# Shaping a nanobody against a heavy metal-associated domain

The target was a heavy metal-associated domain protein from Prevotellaceae, possibly one domain of a longer chain. The binding site lay mainly on its β-strands, with small contributions from helix and loop.

Target sequence: MKKMVLALAALLCMGAANAKTVKTTFEVNGNCENMCKPTIEKAAQRVPGVVSAKWNVKTHQLSLVYNDTQTSPEKVQKAIAAKGYDAGKVRATDAAYNSLHKCCQYKRK

Starting nanobody: QVQLVESGGGLVQPGGSLRLSCAASGFNFDKIGINWVRQPPGKGLEWVSDISSGDMPLTYVDSVEGRFTIIRDNDKKMVYLQMTSLKTEDTAVYYCAKDERVGDEITFDHEGQGTQVTVSS

A model of the two together, with the target as the first chain:
């Protein structure tokens, strides 16, 4: 445990000048502020390397700030999709989508 | 040439307030997002906040949300960071940086000298 943490810390230190915090946006389907937004944002924020994730219910756009040596938009999209929300090009499984509260079950395309 | 000049830093006590300024020139300010980043002593750069040119929501790193406010003035080509309820962990050199699109990503490297914020520790 400590040796693996030390190795990760050493890699981050050695790459500190090359590590980049970058931004992107991608679509995340959802339909409500009070249930979808917190779930989507928490799923994204829990991915190691994510600095900020904010989802706009009107535009369906997620604004992502992340460390590009620790994570990627695809990893974040997979984490959101695991909660039942289609994200970018990652489609949530039917099981995950159907497990959403009914008020959160947006119309899928 | 692109220039971003930070000012307004200083020494404050915990719980205090400061307003940082970022004066911009040499690019199409009205159409470019601006970020605040900071470098705490002995640490790497941390993204703090951004303000886009469009309808995107203002975003903040969790540790400053509710305490810091980013403000944009297109007429004066200025961005501000209004900081309140300052904590010792907010001690850092603060920089502003413009968005730059590189492929599918947006980068935001700082170019100015920064402004020092020291919260009494």
């Amino acid at each position: 445990m400590k040796k693996m943490v030390l190795a990760l810390a050493a890699l981050l230190c050695m790459g500190a000048a090359n590590a980049k915090t970058v931004k992107t946006t991608f679509e995340v389907n959802g339909n409500c502020e009070n249930m979808c937004k917190p779930t989507i944002e928490k799923a994204a924020q829990r991915v190691p390397g994510v600095v900020s994730a904010k989802w706009n219910v009107k535009t369906h756009q997620l604004s992502l700030v992340y460390n590009d040596t620790q994570t990627s938009p695809e990893k974040v999209q997979k984490a959101i999709a695991a909660k039942g929300y289609d994200a970018g090009k990652v489609r949530a499984t039917d099981a995950a989508y159907n497990s959403l509260h009914k008020c959160c079950q947006y119309k899928r395309k | 040439q692109v220039q971003l000049v930070e000012s307004g830093g200083g020494l404050v006590q915990p719980g205090g307030s400061l307003r940082l300024s970022c004066a911009a020139s040499g690019f199409n300010f009205d159409k470019i997002g601006i970020n605040w980043v900071r470098q705490p002593p002995g640490k790497g750069l941390e993204w703090v906040s951004d303000i886009s040119s469009g309808d995107m929501p203002l975003t903040y790193v969790d540790s400053v949300e509710g305490r810091f406010t980013i403000i944009r003035d297109n007429d004066k080509k200025m961005v501000y960071l209004q900081m309140t309820s300052l904590k010792t962990e907010d001690t850092a050199v603060y920089y502003c940086a413009k968005d730059e699109r590189v492929g599918d990503e947006i980068t935001f490297d700082h170019e100015g000298q920064g402004t020092q914020v020291t919260v009494s520790s």

All structures and outcomes described here were computed, and none was measured. Numbering runs sequentially along each chain and follows no antibody scheme. Every mutation was made in the binder, and each design was built on and compared with the incumbent, the best design up to that point.

## The surroundings of target Lys23

In the starting model, binder Asp50 and Asp99 formed salt bridges with target Lys23, and binder Asn35 hydrogen-bonded to it. The nanobody's third hypervariable loop, CDR3, ran along the strand bearing that lysine.

Carrying Ile106Asp and Phe108Gly, the first design was predicted to bind far more weakly than the start. Binder Ile106 had paired backbones with target Lys23 and rested against it, while binder Phe108 had covered target Thr21, Val22 and Lys23. The variant could not be placed reliably, plausibly because two nonpolar side chains were gone.

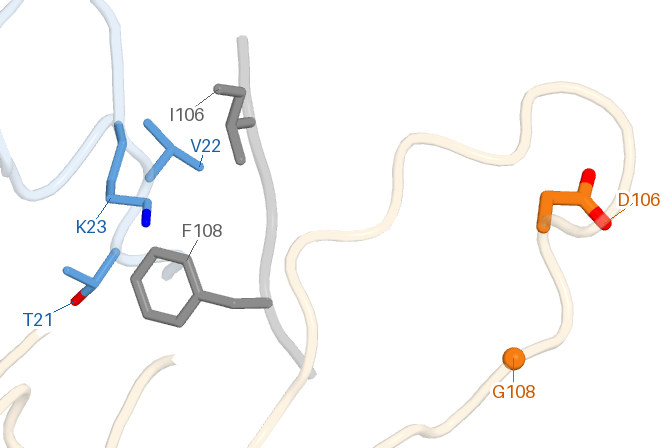
Phe108Gly and Ile106Asp are overlaid on the starting pose by target Thr21, Val22 and Lys23, with old side chains gray, new ones orange and target residues blue. Dashes in these pictures mark polar contacts in a single prediction; the text counts only contacts that most of the models share.

In the calculations, Asp55Ala with Phe108Leu appeared to compromise binding. Binder Asp55 had only grazed target Asn56, so suspicion fell on the lost ring, whose broad face leucine cannot reproduce. No dependable pose emerged to confirm this.

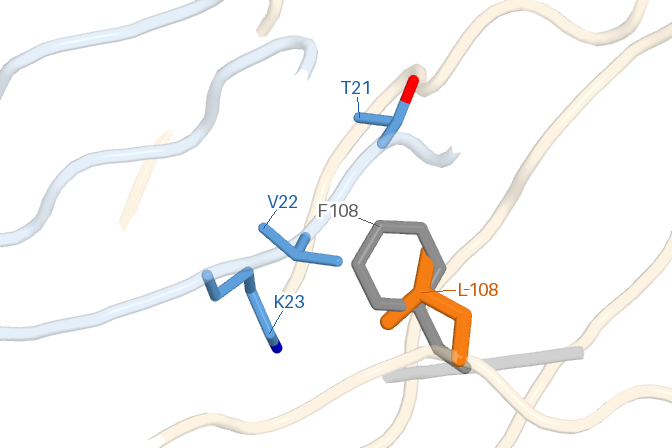
Phe108Leu is overlaid on the starting pose beside target Thr21, Val22 and Lys23.

For the Asp50Ser and Phe108Asp variant, predicted binding deteriorated sharply. Serine could not keep the salt bridge to target Lys23, and aspartate put a charge where the ring had packed. The model found no convincing arrangement.

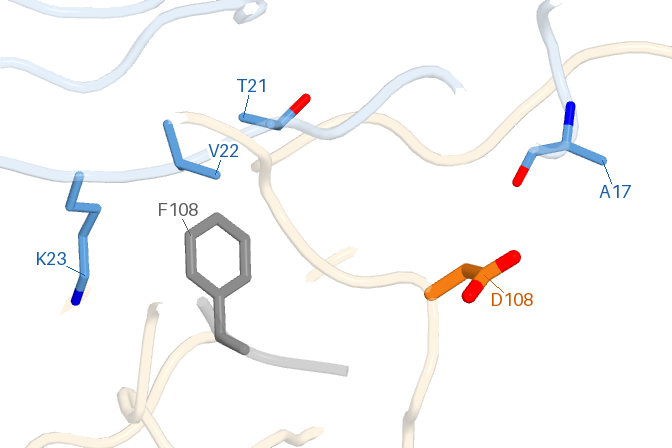
Phe108Asp is overlaid on the starting pose near target Thr21, Val22 and Lys23.

With Asp99Glu and Glu105Ser, modelled binding suffered badly, and the pose became uncertain. Glutamate retained the charge that had bridged to target Lys23, but its extra length may have spoiled the geometry. Serine was perhaps too small to replace binder Glu105, which had leaned on target Val22 and hydrogen-bonded to target Tyr66.

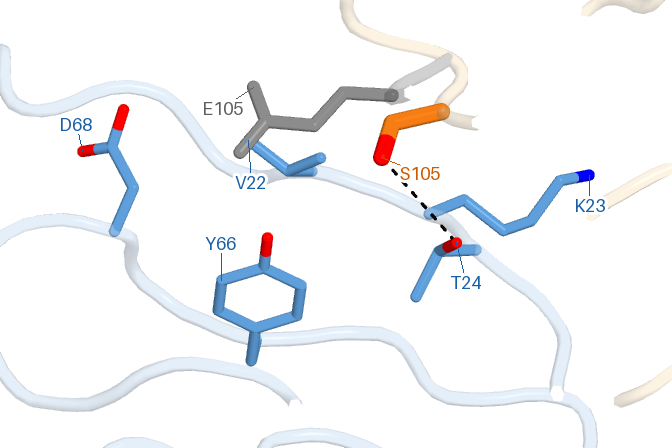
Glu105Ser is shown with target Val22, Tyr66 and Asp68.

As a result of Pro57Thr and Asp104Leu, computed affinity decreased. Binder Pro57 had brushed target Asn56 and Ser63, and binder Asp104 had made a backbone hydrogen bond with target Thr24. With no trustworthy new pose, these contacts did not explain the loss.

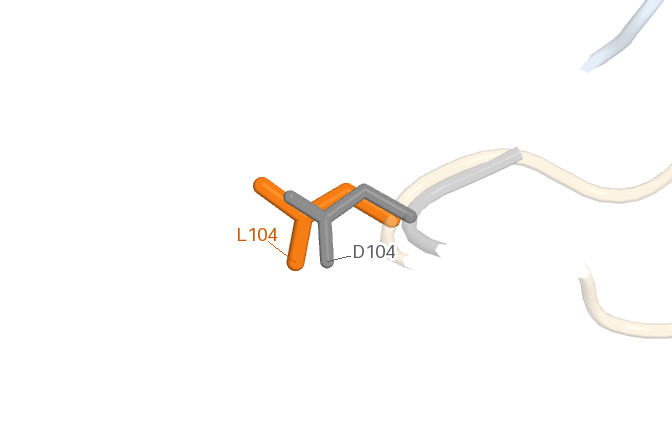
Asp104Leu is shown with no target residue near enough to draw.

Pro57Asn with Phe108Tyr amounted to a large predicted setback. Tyrosine kept the ring that had lain across target Thr21, Val22 and Lys23 but added a hydroxyl, which is costly to bury without a partner. The pose was unresolved, however, and replacing the proline could also have mattered.

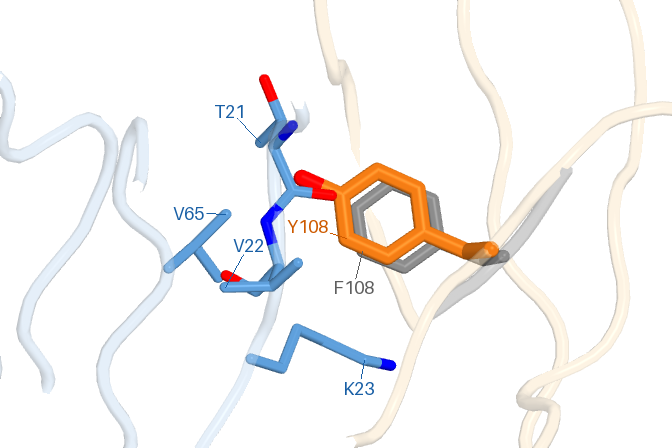
Phe108Tyr is overlaid on the starting pose among target Thr21, Val22, Lys23 and Val65.

Carrying Asp50Gly and Asp99Arg, the nanobody was expected to be a much weaker binder. Both salt bridges to target Lys23 were removed, and arginine brought a like charge toward it. No clear pose remained, consistent with that lysine needing acidic partners.

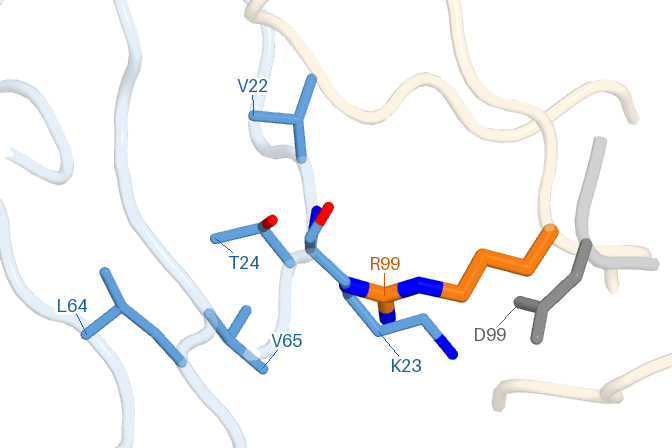
Asp99Arg is overlaid on the starting pose near target Val22, Lys23 and Thr24.

According to the model, Asp99Ser, Asp104Tyr, Ile106Arg and Phe108Ser together compromised binding severely. They removed a salt bridge and two packing side chains from around target Lys23. The complex was poorly defined, and no single mutation could be blamed.

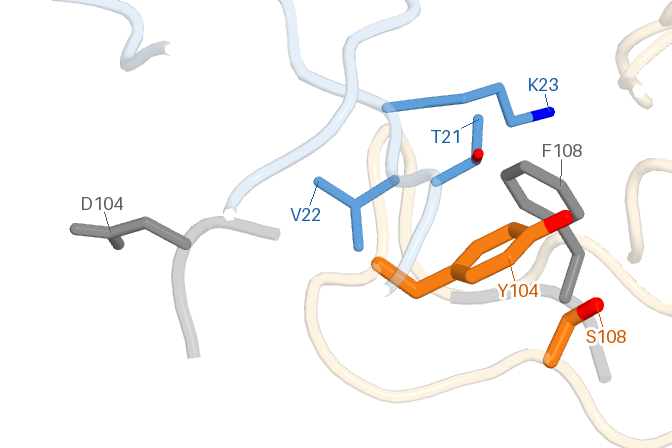
Phe108Ser and Asp104Tyr are overlaid on the starting pose with target Thr21, Val22 and Lys23.

For the design combining Asn35Asp, Thr59Glu, Glu105Arg and Phe108His, computed binding deteriorated greatly. Binder Asn35 had hydrogen-bonded to target Lys23, and binder Thr59 had rested on target Lys54. Acids might seem suited to both lysines, but no credible pose formed, perhaps because the other two mutations disturbed packing on target Val22. The starting design remained the incumbent.

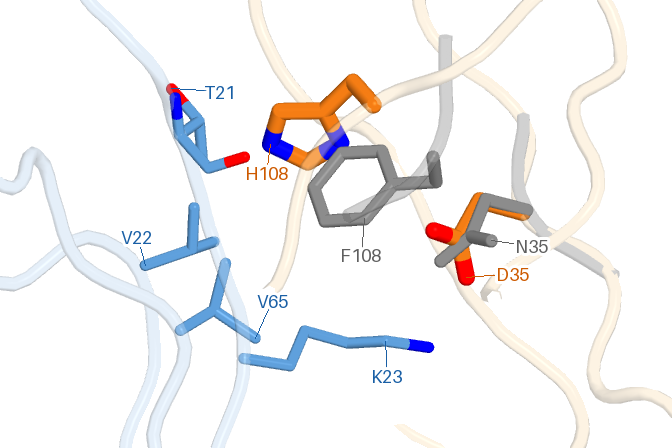
Phe108His and Asn35Asp are overlaid on the starting pose by target Thr21, Val22, Lys23 and Val65.

## Target Val22 and the strand bearing Lys54

With Pro57Asp and Glu105Ile, predicted binding improved, and this design became the incumbent. Binder Asp57 hydrogen-bonded to target Asn56, which proline had scarcely reached. Binder Ile105 gave up the hydrogen bond to target Tyr66 but still packed against target Val22, without holding a negative charge near target Asp68. Serine had also removed that charge, in a design that lost, so any benefit here may have required nonpolar bulk too. Neither mutation was tested alone.

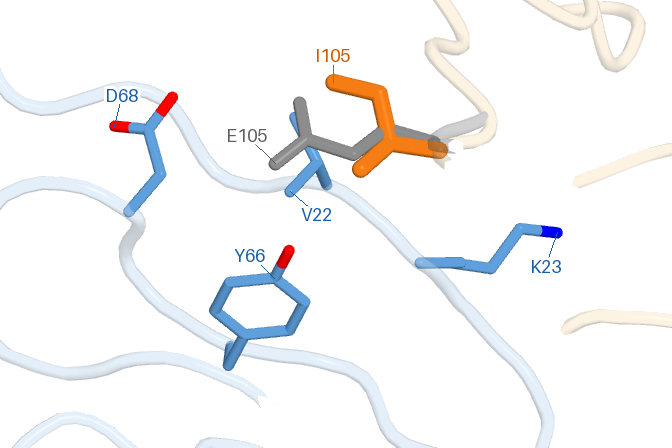
Glu105Ile is shown beside target Val22, Tyr66 and Asp68.

As a result of Leu58Lys, Thr59Asp, Glu100Pro and Val102Arg, modelled affinity increased, and all four were carried forward. Binder Asp59 kept threonine's packing on target Lys54 and added packing and a hydrogen bond with target Ser52. The other three positions had lacked steady contacts. Now binder Pro100 lay against target Lys23, binder Lys58 skimmed target Lys54, and binder Arg102 lightly met target Thr25 and Gln61.

The pose also shifted. Binder Asp50 gained a salt bridge to target Lys54, binder Asp57 gained one to target Lys37, and binder Asp55 hydrogen-bonded to target Asn56. Binder Glu65 lost its bridge to target Lys54, and binder Ile106 its packing on target Lys23. The gain may therefore have come partly from residues unchanged in this design.

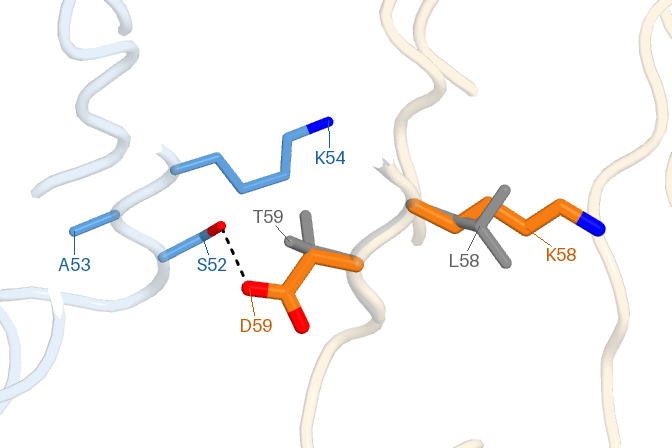
Thr59Asp and Leu58Lys are shown by target Ser52, Ala53 and Lys54, with the earlier binder overlaid on the variant's pose.

## Around target Thr25, Asn56 and the neighbouring strands

Ile51Gln with Gly103Asn was a major predicted setback. Binder Asn103 made backbone hydrogen bonds with target Thr25, which glycine had hardly touched. However, binder Gln51 lost isoleucine's faint contact with target Lys54. That lysine also lost its salt bridge to binder Asp50, along with its packing and backbone hydrogen bond with binder Asp57. The new bonds apparently could not repay those losses.

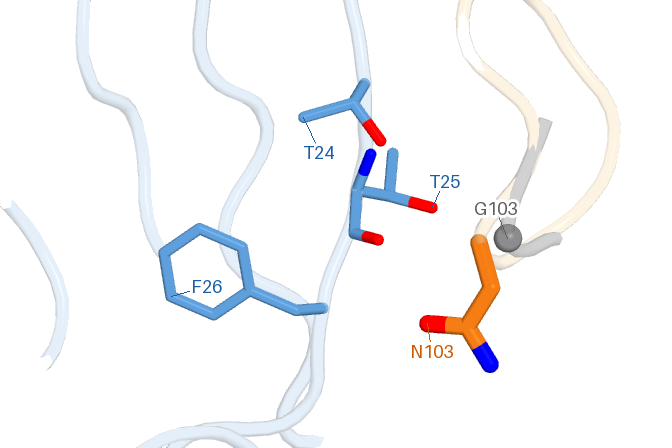
Gly103Asn is shown with target Thr24, Thr25 and Phe26.

Carrying Asp55Thr and Phe108His, the binder was predicted to be far weaker than the incumbent. Binder Asp55 had hydrogen-bonded to target Asn56, and binder Phe108 had packed against target Lys23. The missing carboxylate or the smaller, more polar ring could have explained why no reliable pose was found.

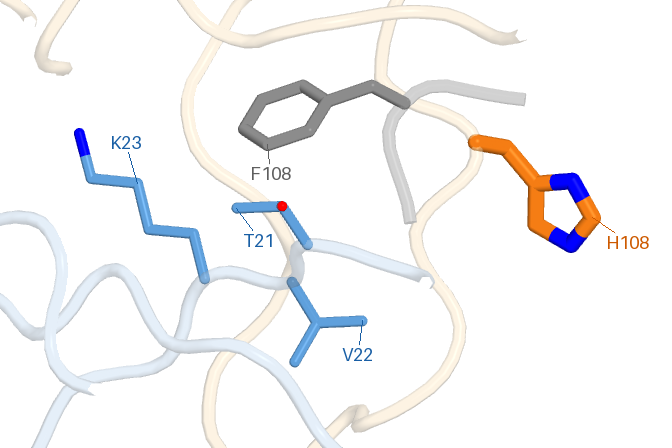
Phe108His is overlaid on the earlier pose near target Thr21, Val22 and Lys23.

In the calculations, Ile51Tyr with Asp55Gln appeared to compromise binding heavily. Binder Gln55 rested against target Asn56 without aspartate's hydrogen bond, and binder Tyr51 made no lasting target contact. Both designs replacing binder Ile51 fared badly although it barely reached target Lys54, suggesting that it supported the nanobody's own structure.

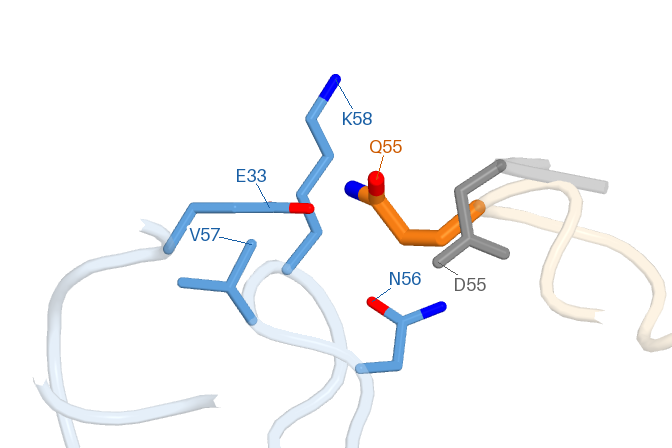
Asp55Gln is shown with target Glu33, Asn56, Val57 and Lys58.

For the Arg102Glu and Asp104Glu variant, computed binding improved, making it the incumbent. Binder Glu102 packed on and hydrogen-bonded to target Gln61, whose amide can donate to a carboxylate; arginine had only glanced off it. Binder Glu104 preserved the backbone hydrogen bond with target Thr24. Nearby, binder Pro100 gained packing on target Thr24, and binder Ile106 regained it on target Lys23. The contacts pointed toward position 102, but the two mutations were never separated.

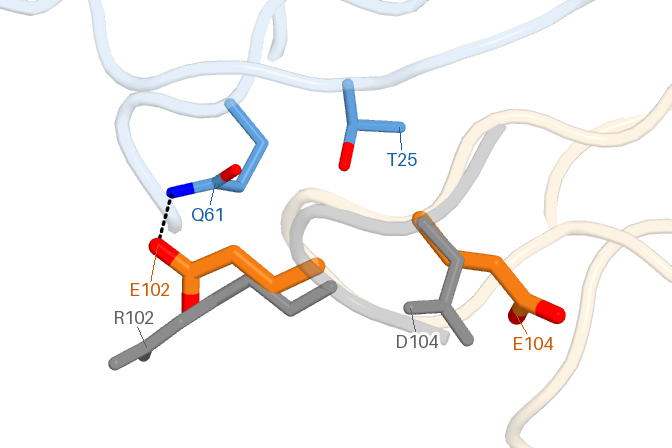
Asp104Glu and Arg102Glu are shown with target Thr25 and Gln61.

With Asp59Glu and Phe108Val, predicted binding suffered greatly, and the binder had no well-defined placement. Glutamate may have been too long for aspartate's fit against target Ser52 and Lys54, while valine offered less surface than the ring had to target Val22 and Lys23.

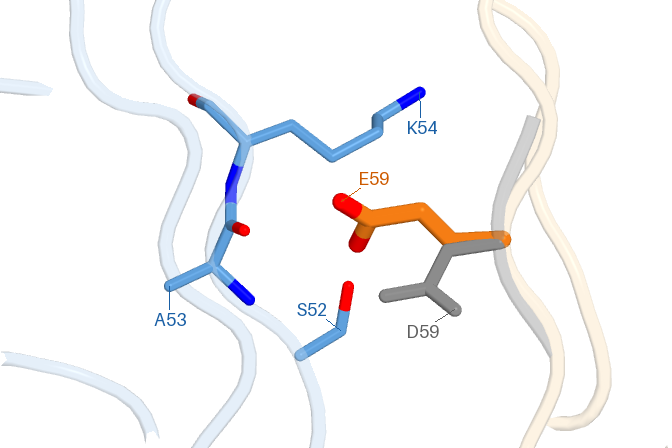
Asp59Glu is overlaid on the earlier pose beside target Ser52, Ala53 and Lys54.

## The interface as a whole

The best design carried Pro57Asp, Leu58Lys, Thr59Asp, Glu100Pro, Val102Glu, Asp104Glu and Glu105Ile relative to the start. It was predicted to bind far better, with a confidently modelled interface.

Final nanobody: QVQLVESGGGLVQPGGSLRLSCAASGFNFDKIGINWVRQPPGKGLEWVSDISSGDMDKDYVDSVEGRFTIIRDNDKKMVYLQMTSLKTEDTAVYYCAKDPREGEIITFDHEGQGTQVTVSS

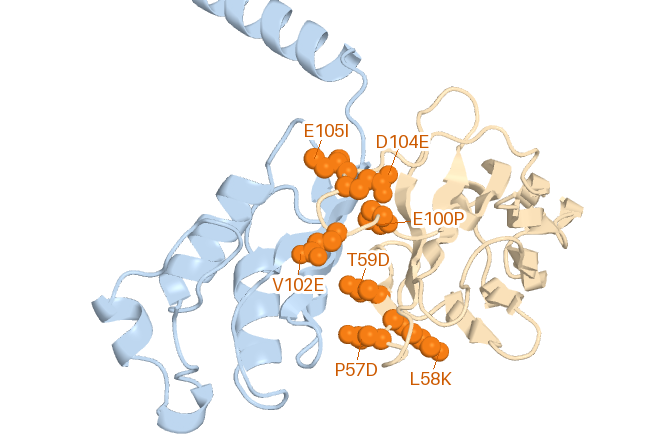
The final complex is shown with the target pale blue, the binder pale orange and side chains differing from the start as orange spheres.

Because mutations always came in groups, preferences at single positions remained inferences. The predictions favored acidic binder residues facing the target's lysines: Asp50 and Asp99, helped by Asn35, at target Lys23, Asp50 again at target Lys54, and Asp57 at target Lys37, despite nearby target Glu41. They also favored carboxylates as hydrogen-bond partners, with binder Asp55, Asp59 and Glu102 meeting target Asn56, Ser52 and Gln61, respectively.

Nonpolar packing completed the favored interface. Binder Pro100, Ile105, Ile106 and Phe108 covered the target strand from Val22 to Thr24, secured by backbone hydrogen bonds at binder positions 104 and 106. Binder Trp47, never varied, lay on target Val51, Ser52 and Val65.

The predictions disfavored every design that replaced binder Phe108, even with another ring, as well as those replacing binder Ile51, Asp55 or Ile106. They also argued against removing the acids around target Lys23, or lengthening binder Asp59 or Asp99 to glutamate: a side chain's reach appeared to matter along with its charge.